Side-chain replacements in an antibody Fv against bacterial large ribosomal subunit protein bL17

Target, bL17: MRHRKAGRKFGRRTNPRKNLFRNLAVSLILHERMTTTLAKAKTIQPIVERLVTLAREDTDHHRRLAWAQLGDQRAVAKLFDVIAPRFVGQPGGYTRIYRIGQRRGDGAPLALIEFVA

Starting Fv: VH: EVQLQESGPSLVKPSQTLSLTCSVTGDSISLRFWSWIRKFPGNKLEYMGYILDPEMIYYHPSLKSRISITRDTSKNQYYLQLNSVTTEDTATYYCARYNSAYWGQGTSVTVSS VL: DIVLTQSPATLSVTPGDSVSLSCRASQSVGLFLHWYQQKSHESPRLLIKYANQLVSGIPSRFSGSGSGTDFTLSINSVETEDFGMYFCQQIYKESATFGGGTKLEIK

Co-folded model of the target and the binder:
């Protein structure tokens, strides 16, 4: 057997980075701003901005797509009802990243990411 | 099409609790924010608050000590409870889907001895 | 928190006149302001969302303008069906405050 999949069938868990970024995107949507490493902020920025673009047209289909990515009912509701309406007519540029220093332990660059409106 | 309908008593005595129901058809209440608004005699509107779920609720600061907004997703209904009412709570009460054109027709509530 | 001041309180006009209704916010609300019409014994009717976006089904004689703290609802050539109350609402903060209203009445 080329792949040792017995005891390693992790379906939804074969991509822990995907779960990390899902959780970060949910946090940003729910709180509208957050502090994280610069690398994480830059990674979630296009993910969240695509979700805002998706939510500009509020349909059951689009809500199901956002649910599949976010896995959080409150985040989906806030994305569609509160956040996306702020950006009607705006094709992008929904978030902004500010560099705010370095983490003491490993010196990782820190950033604030937030919705611009 | 989304429709909202208020129901509850039209007359409540002072110091009692006002309880209203909003019944929603054409949409699921579990996936959106839902509001209560009231209009006083003299045409003044007051936004009372909203609910998404028990952990995401807003109450107008002037009402925080007396107001409760709850929901029952199995009945697709959400509720207003206003404690210790006075004659100043006499108003027409509306339920509405947050940030949308979907409003109920309103229910008139009088607080009187 | 955010106070919306509408002026004038009452506006008396003849059908065919063009009018402007003012809403002033105590602090900036960006574009996050809605306009409603309410006729006697009816629910509020959303006319304009986000300061300047005409709601589907609302006549094109209605328009909105402004941003920040100063907003205007304009009605070009008032019709008899337009008489009633007009309210602004800010949706910038959770308080979602309404203005005090302007009564548009026939002269």
């Amino acid at each position: 057997m080329r792949h040792r999949k017995a005891g390693r069938k992790f379906g939804r868990r074969t991509n822990p980075r995907k779960n990390l970024f899902r959780n970060l995107a949910v946090s940003l949507i729910l709180h509208e701003r957050m502090t994280t490493t610069l690398a994480k902020a830059k990674t979630i920025q296009p993910i969240v901005e695509r979700l805002v673009t998706l939510a500009r047209e509020d349909t059951d289909h689009h809500r199901r797509l956002a649910w599949a990515q976010l896995g959080d009912q409150r985040a989906v509701a806030k994305l569609f009802d509160v956040i996306a309406p702020r950006f009607v007519g705006q094709p992008g540029g929904y978030t902004r990243i500010y560099r705010i220093g370095q983490r003491r332990g490993d010196g990782a660059p820190l950033a604030l990411i937030e919705f611009v409106a | 099409e989304v429709q909202l309908q208020e129901s509850g008593p039209s007359l409540v005595k002072p110091s009692q609790t006002l309880s209203l129901t909003c019944s929603v058809t054409g949409d699921s209440i579990s996936l959106r924010f839902w509001s209560w608004i009231r209009k006083f005699p003299g045409n003044k509107l007051e936004y009372m608050g909203y609910i998404l779920d028990p952990e995401m609720i807003y109450y107008h600061p002037s009402l925080k000590s007396r107001i409760s907004i709850t929901r029952d997703t199995s009945k697709n209904q959400y509720y207003l409870q206003l404690n210790s009412v006075t004659t100043e709570d006499t108003a027409t009460y509306y339920c509405a889907r947050y940030n949308s054109a979907y409003w109920g027709q309103g229910t008139s509530v009088t607080v009187s001895s | 928190d955010i106070v919306l001041t509408q002026s004038p309180a009452t506006l008396s006009v003849t059908p065919g006149d063009s009018v402007s209704l003012s809403c002033r916010a105590s602090q900036s609300v960006g574009l996050f302001l809605h306009w409603y019409q309410q006729k006697s014994h009816e629910s509020p009717r959303l006319l304009i969302k986000y300061a300047n976006q005409l709601v589907s089904g609302i006549p094109s004689r209605f328009s909105g303008s402004g941003s920040g703290t100063d907003f205007t609802l304009s009605i070009n050539s008032v019709e008899t069906e337009d008489f009633g109350m007009y309210f602004c609402q800010q949706i910038y903060k959770e308080s979602a405050t309404f203005g005090g209203g302007t009564k548009l009445e026939i002269k």

The site is mostly helical. It runs along target Q73, R74, A77, K78, D81, V82, P85 and R86 into a loop at V88 to Q90, with L30, D58, D60, R63 and A117 around it. Heavy CDR1 initially lies over R63, A77 and D81, heavy CDR2 surrounds R74, and the light chain covers P85, R86 and V88.

Binder residues are marked heavy or light, and unmarked residues are the target's. Numbering is sequential along each chain. Every complex here is a computed model and every binding outcome a prediction, with nothing measured. Each round builds on the best design so far, called the reference.

1. The variant assessed is heavy F33Y/M56F, and its predicted binding is weaker than that of the starting reference. Heavy Y33 keeps the packing on A77, K78 and D81 and adds V82. Heavy 56 trades glancing contacts with L30 and R74 for one with K78. The new ring may be poorly seated, but the contacts do not clearly explain the loss.

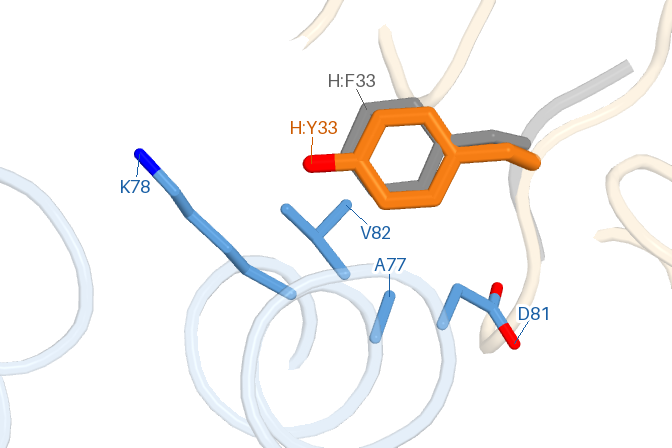
Heavy F33Y, with the old side chain gray, the new one orange, and target A77, K78, D81 and V82 blue. These views use one predicted model apiece and draw its polar contacts as dashes; some don't hold up in repeat predictions, and the text doesn't count them.

2. Summary for heavy L31D/L52R with light Y50V: a large predicted setback. The variant has no reliable pose. In the reference, these positions rest on Q73, on R74 and A77, and on P85, respectively. Plausibly, arginine beside R74 is repelled, while aspartate and valine give up packing surface.

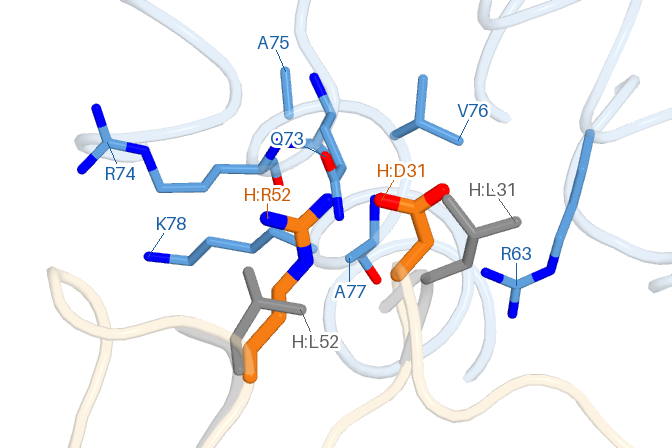
Heavy L31D/L52R laid onto the reference pose, with target R63 and Q73 through K78.

3. Heavy F33Y/M56F with light F32L is expected to bind far better, and becomes the reference. Heavy Y33 again reaches V82, heavy F56 now settles against L30 and R74, and light L31 gains V88. Only light F32L separates this from round 1, so it makes the difference in this background. Leucine still contacts R86, and its smaller size may let the whole Fv seat better.

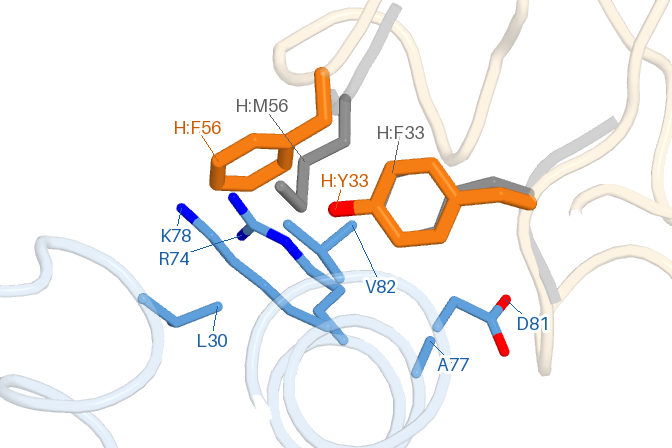
Heavy F33Y/M56F with target L30, R74, A77, K78, D81 and V82.

4. For heavy Y33R/L52I with light L32F, modelled binding is far weaker than the reference's. Heavy R33 exchanges broad packing for a salt bridge to D81, heavy I52 shifts from R74 toward Q73, and light F32 covers P85 and R86. Heavy D53 also loses its bridge to R74. One new charge pair apparently cannot repay the disruption.

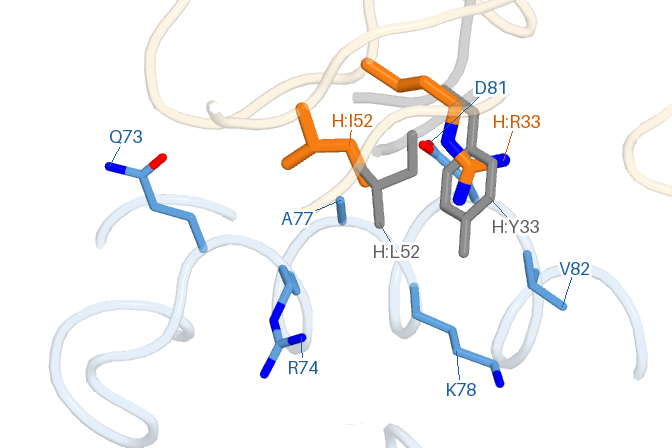
Heavy Y33R/L52I with target Q73, R74, A77, K78, D81 and V82.

5. Summary for heavy L31D/L52V: a large computed loss. Heavy L31 lies against Q73 and makes a backbone hydrogen bond to R63, whereas aspartate only grazes them, despite a charge that complements R63. The shorter heavy V52 keeps R74 but misses A77. Thinner packing at either position could be responsible.

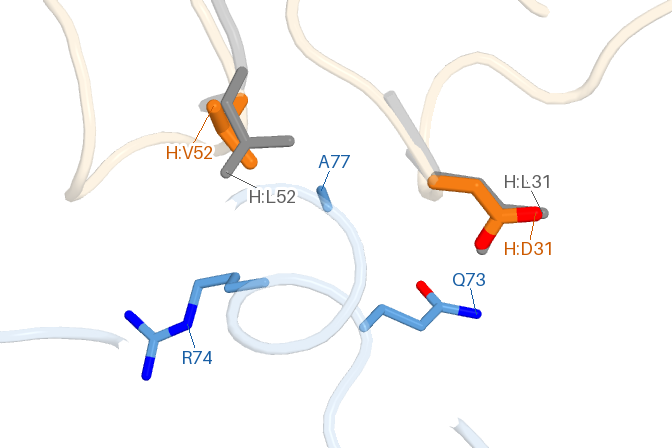
Heavy L31D/L52V with target Q73, R74 and A77.

6. Heavy D53G/F56M with light L31D is predicted to bind far worse. No dependable complex emerges, leaving only the old contacts to reason from. Glycine cannot form the salt bridge to R74, methionine removes the ring against L30 and R74, and aspartate puts a charge where leucine meets nonpolar V88.

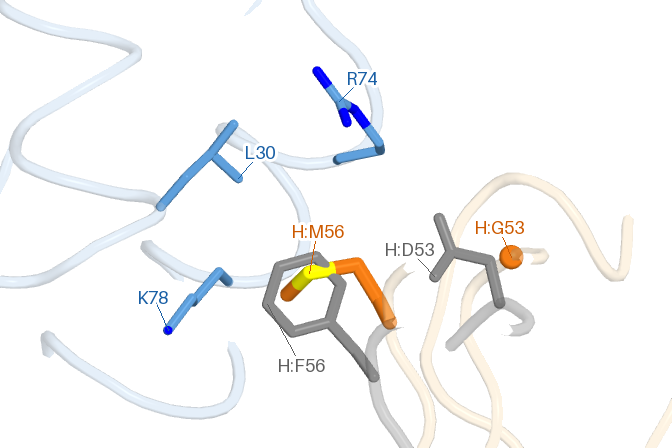
Heavy D53G/F56M with target L30, R74 and K78.

7. The variant here is heavy E55L/Y98I with light L31K, and its computed binding is far weaker. Its placement is uncertain. The replacements remove an acid paired with R74, a ring resting on D81 and the leucine against V88, any of which might matter.

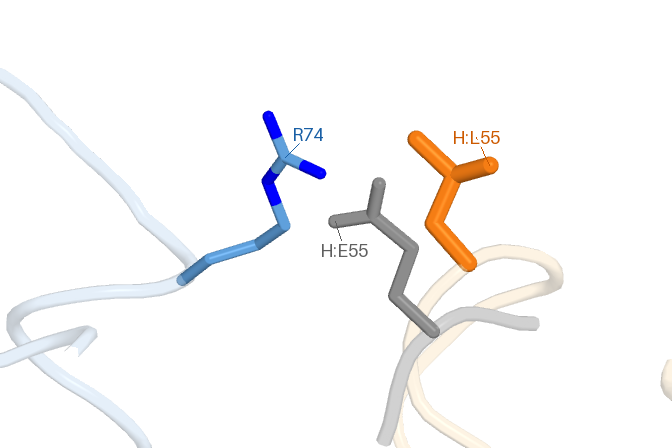
Heavy E55L with target R74.

8. Summary for heavy Y33F/F56M/Y98F: a neutral change in the prediction, so the reference stays. Heavy F33 holds A77, D81 and V82, heavy M56 moves from L30 and R74 to K78, and heavy F98 still rests on D81. Neither tyrosine hydroxyl looks essential. Undoing both heavy replacements of round 3 at no evident cost also supports the importance of light L32.

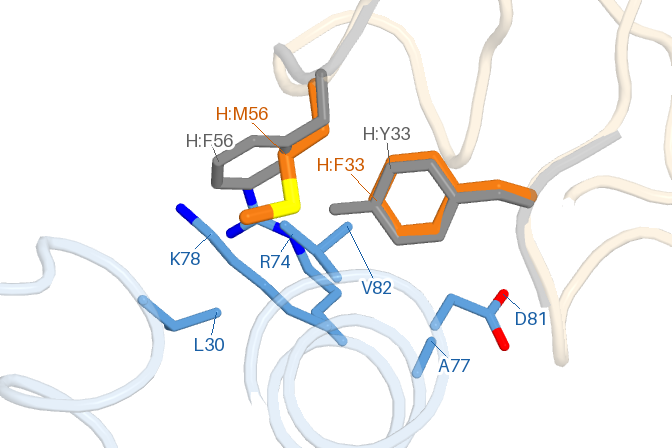
Heavy Y33F/F56M with target L30, R74, A77, K78, D81 and V82.

9. Heavy L52F/N99K with light Y50M is expected to bind far worse. Heavy 52 still meets R74 and A77, heavy 99 still skims D81 and P85, and light 50 still covers P85 and V88. These unchanged contacts leave the drop unexplained.

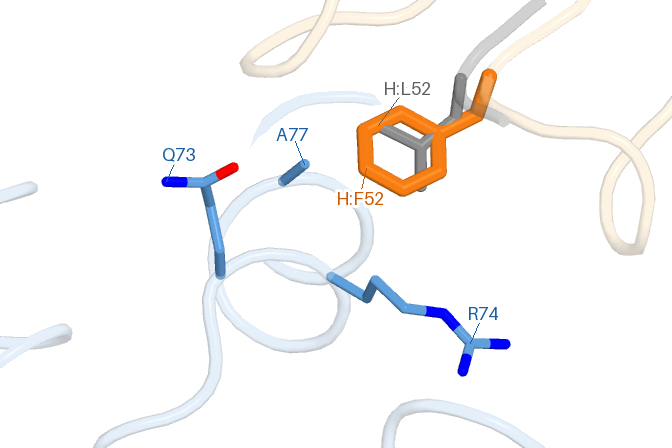
Heavy L52F with target Q73, R74 and A77.

10. For heavy F56Y with light L32Y, predicted binding falls far below the reference's. The model finds no convincing pose. Heavy Y56 adds a hydroxyl near L30 and R74, while light Y32 returns a ring to the spot against R86. Trouble from the latter would fit rounds 1 and 4, which both carry light F32, though it is not isolated here.

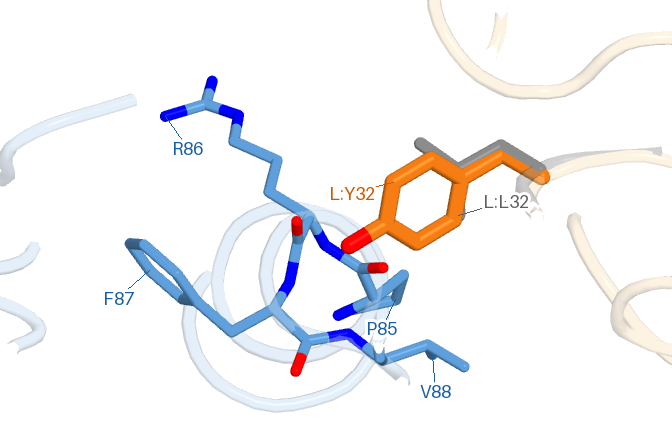
Light L32Y laid onto the reference pose, with target P85, R86, F87 and V88.

11. Summary for heavy R32W/E55W: a large modelled setback. In the reference, heavy R32 forms salt bridges with D58 and D60, and heavy E55 with R74. The variant cannot be placed reliably, but tryptophan can make none of these pairs, and its bulk may add to the cost.

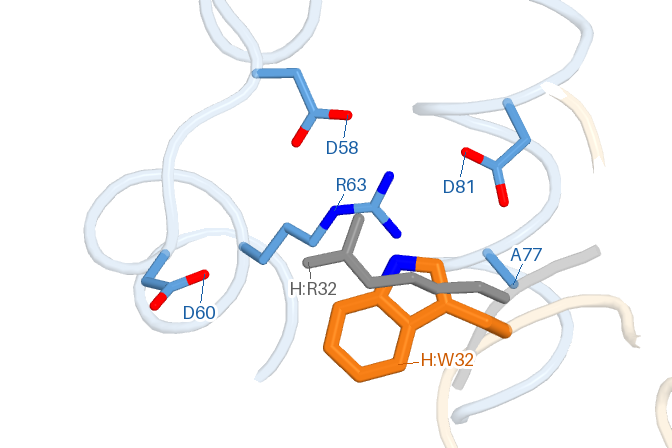
Heavy R32W with target D58, D60, R63, A77 and D81.

12. Heavy L31T with light G30R is predicted to bind better, and both are carried forward. Heavy T31 stays against Q73 without the backbone bond to R63, and neighbouring heavy S30 gains a hydrogen bond to Q73. Light R30 brushes R86, Q90 and A117, where glycine has no steady contact. A better polar fit around Q73 is plausible, but either replacement could supply the gain.

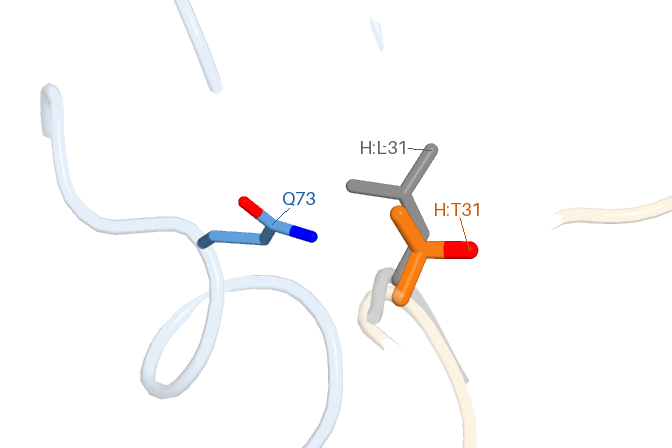
Heavy L31T with target Q73.

13. The variant assessed is heavy L52Y with light E94L, and its computed binding is on par with the reference, which stays. Tyrosine covers R74 and A77 as leucine does, and light 94 has no steady target contact in either form. Elsewhere, light L31 slips off V88 and light L32 off P85.

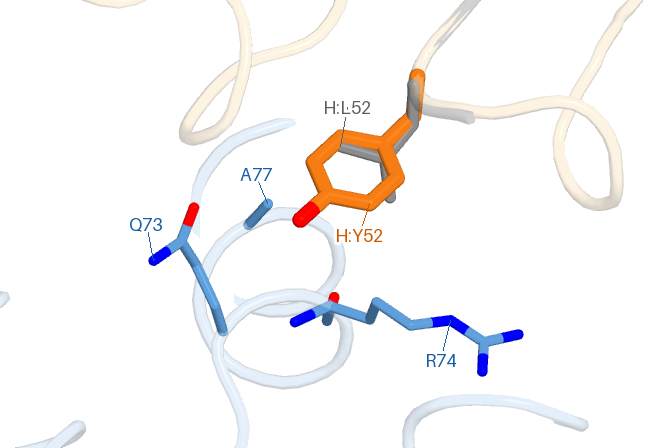
Heavy L52Y with target Q73, R74 and A77.

14. Summary for heavy S30Q/D53W: a predicted setback. Heavy Q30 loses serine's hydrogen bonds to Q73, and heavy W53 lies against Q73 and R74 in place of the salt bridge to R74. Added surface seems a poor substitute for these polar contacts.

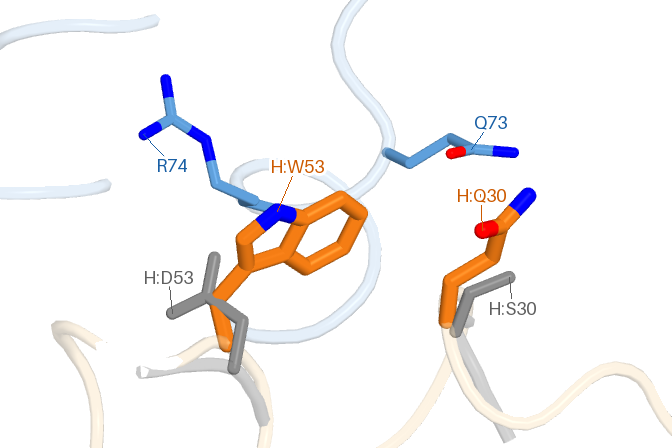
Heavy S30Q/D53W with target Q73 and R74.

15. Heavy F56M with light L31D is expected to bind far worse. Methionine retains L30 and R74, but light D31 hardly reaches V88, and heavy S30 loses a hydrogen bond to Q73. Since round 8 tolerates heavy F56M among other replacements, the carboxylate beside nonpolar V88 is the likelier cause.

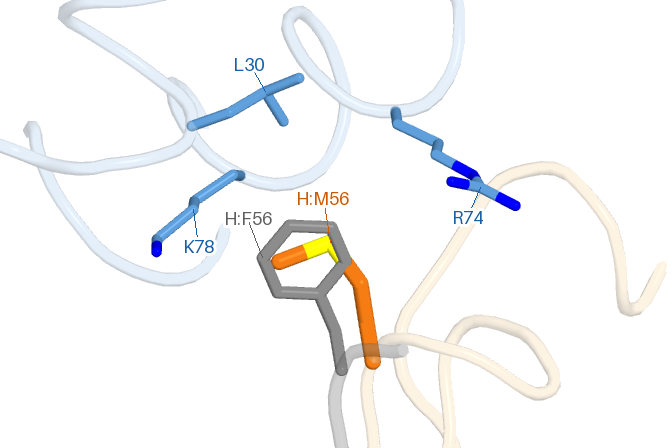
Heavy F56M with target L30, R74 and K78.

16. For heavy Y33L/E55Q, modelled binding is weaker than the reference's. Leucine keeps A77 and D81 but gives up K78, V82 and the backbone hydrogen bond, while neutral glutamine loses the bridge to R74. Nearby, heavy R32 switches from D58 to D81 and heavy L52 leaves A77. Both the missing ring and the missing charge may contribute.

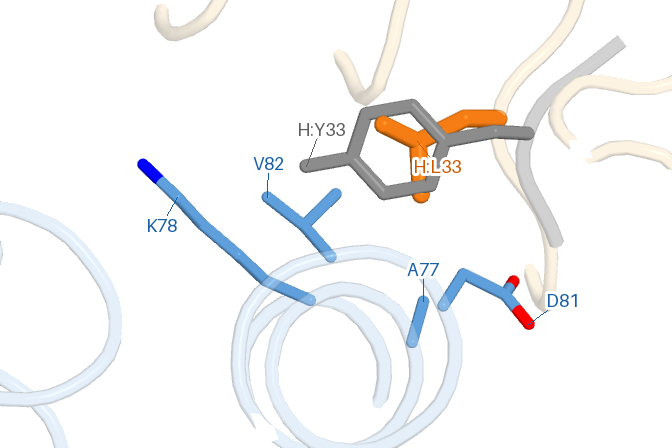
Heavy Y33L with target A77, K78, D81 and V82.

17. Summary for heavy L52Y/Y98K: a predicted improvement, and the new reference. Heavy Y52 keeps R74 and A77, while heavy K98 replaces ring packing on D81 with a hydrogen bond to its backbone. Heavy T31 gains a backbone bond to Q73 as heavy S30 loses a bond there, and heavy R32 gains a bridge to D60. The light chain sheds the same contacts as in round 13. That neutral round also carries heavy L52Y, which points toward the lysine without isolating it.

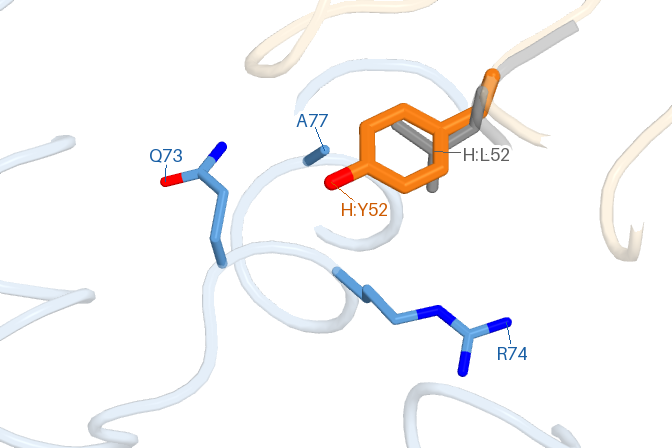
Heavy L52Y with target Q73, R74 and A77.

The best design overall comes from round 17 and carries heavy L31T/F33Y/L52Y/M56F/Y98K with light G30R/F32L. It is predicted to bind far better than the start, with a confidently modelled interface.

Final Fv: VH: EVQLQESGPSLVKPSQTLSLTCSVTGDSISTRYWSWIRKFPGNKLEYMGYIYDPEFIYYHPSLKSRISITRDTSKNQYYLQLNSVTTEDTATYYCARKNSAYWGQGTSVTVSS VL: DIVLTQSPATLSVTPGDSVSLSCRASQSVRLLLHWYQQKSHESPRLLIKYANQLVSGIPSRFSGSGSGTDFTLSINSVETEDFGMYFCQQIYKESATFGGGTKLEIK

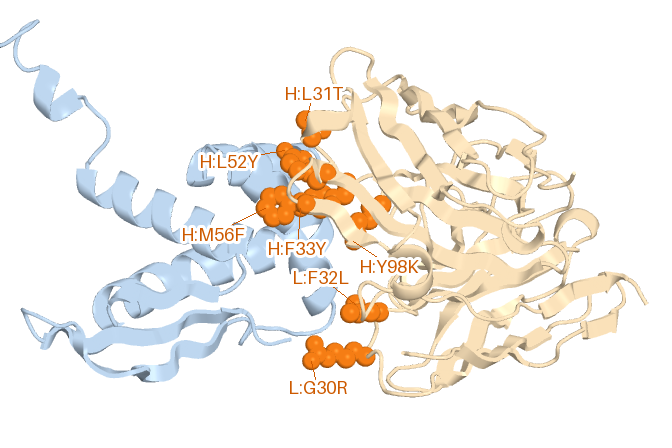
The whole final complex, with the target pale blue, the binder pale orange, and side chains that differ from the start as orange spheres.

Against this target, the predictions favor an aromatic centre flanked by matched charges. Heavy 33 suits tyrosine or phenylalanine across A77, D81 and V82. Acids at heavy 53 and 55 pair with R74, and arginine at heavy 32 pairs with D58 and D60. Heavy 52 accepts leucine or tyrosine spanning R74 and A77, while heavy F56 covers L30 but appears less critical. Threonine at heavy 31 by Q73, lysine at heavy 98 by the D81 backbone and arginine at light 30 all accompany gains, though none is tested alone.

On the light chain, the best-supported preference is leucine over an aromatic ring at light 32, against R86. The favored designs also keep leucine at light 31 and tyrosine at light 50 near P85 and V88. Mostly on the evidence of combined replacements, the predictions argue against putting a charge at light 31 or aspartate at heavy 31, removing the ring at heavy 33, and trading the salt bridges for hydrophobic bulk.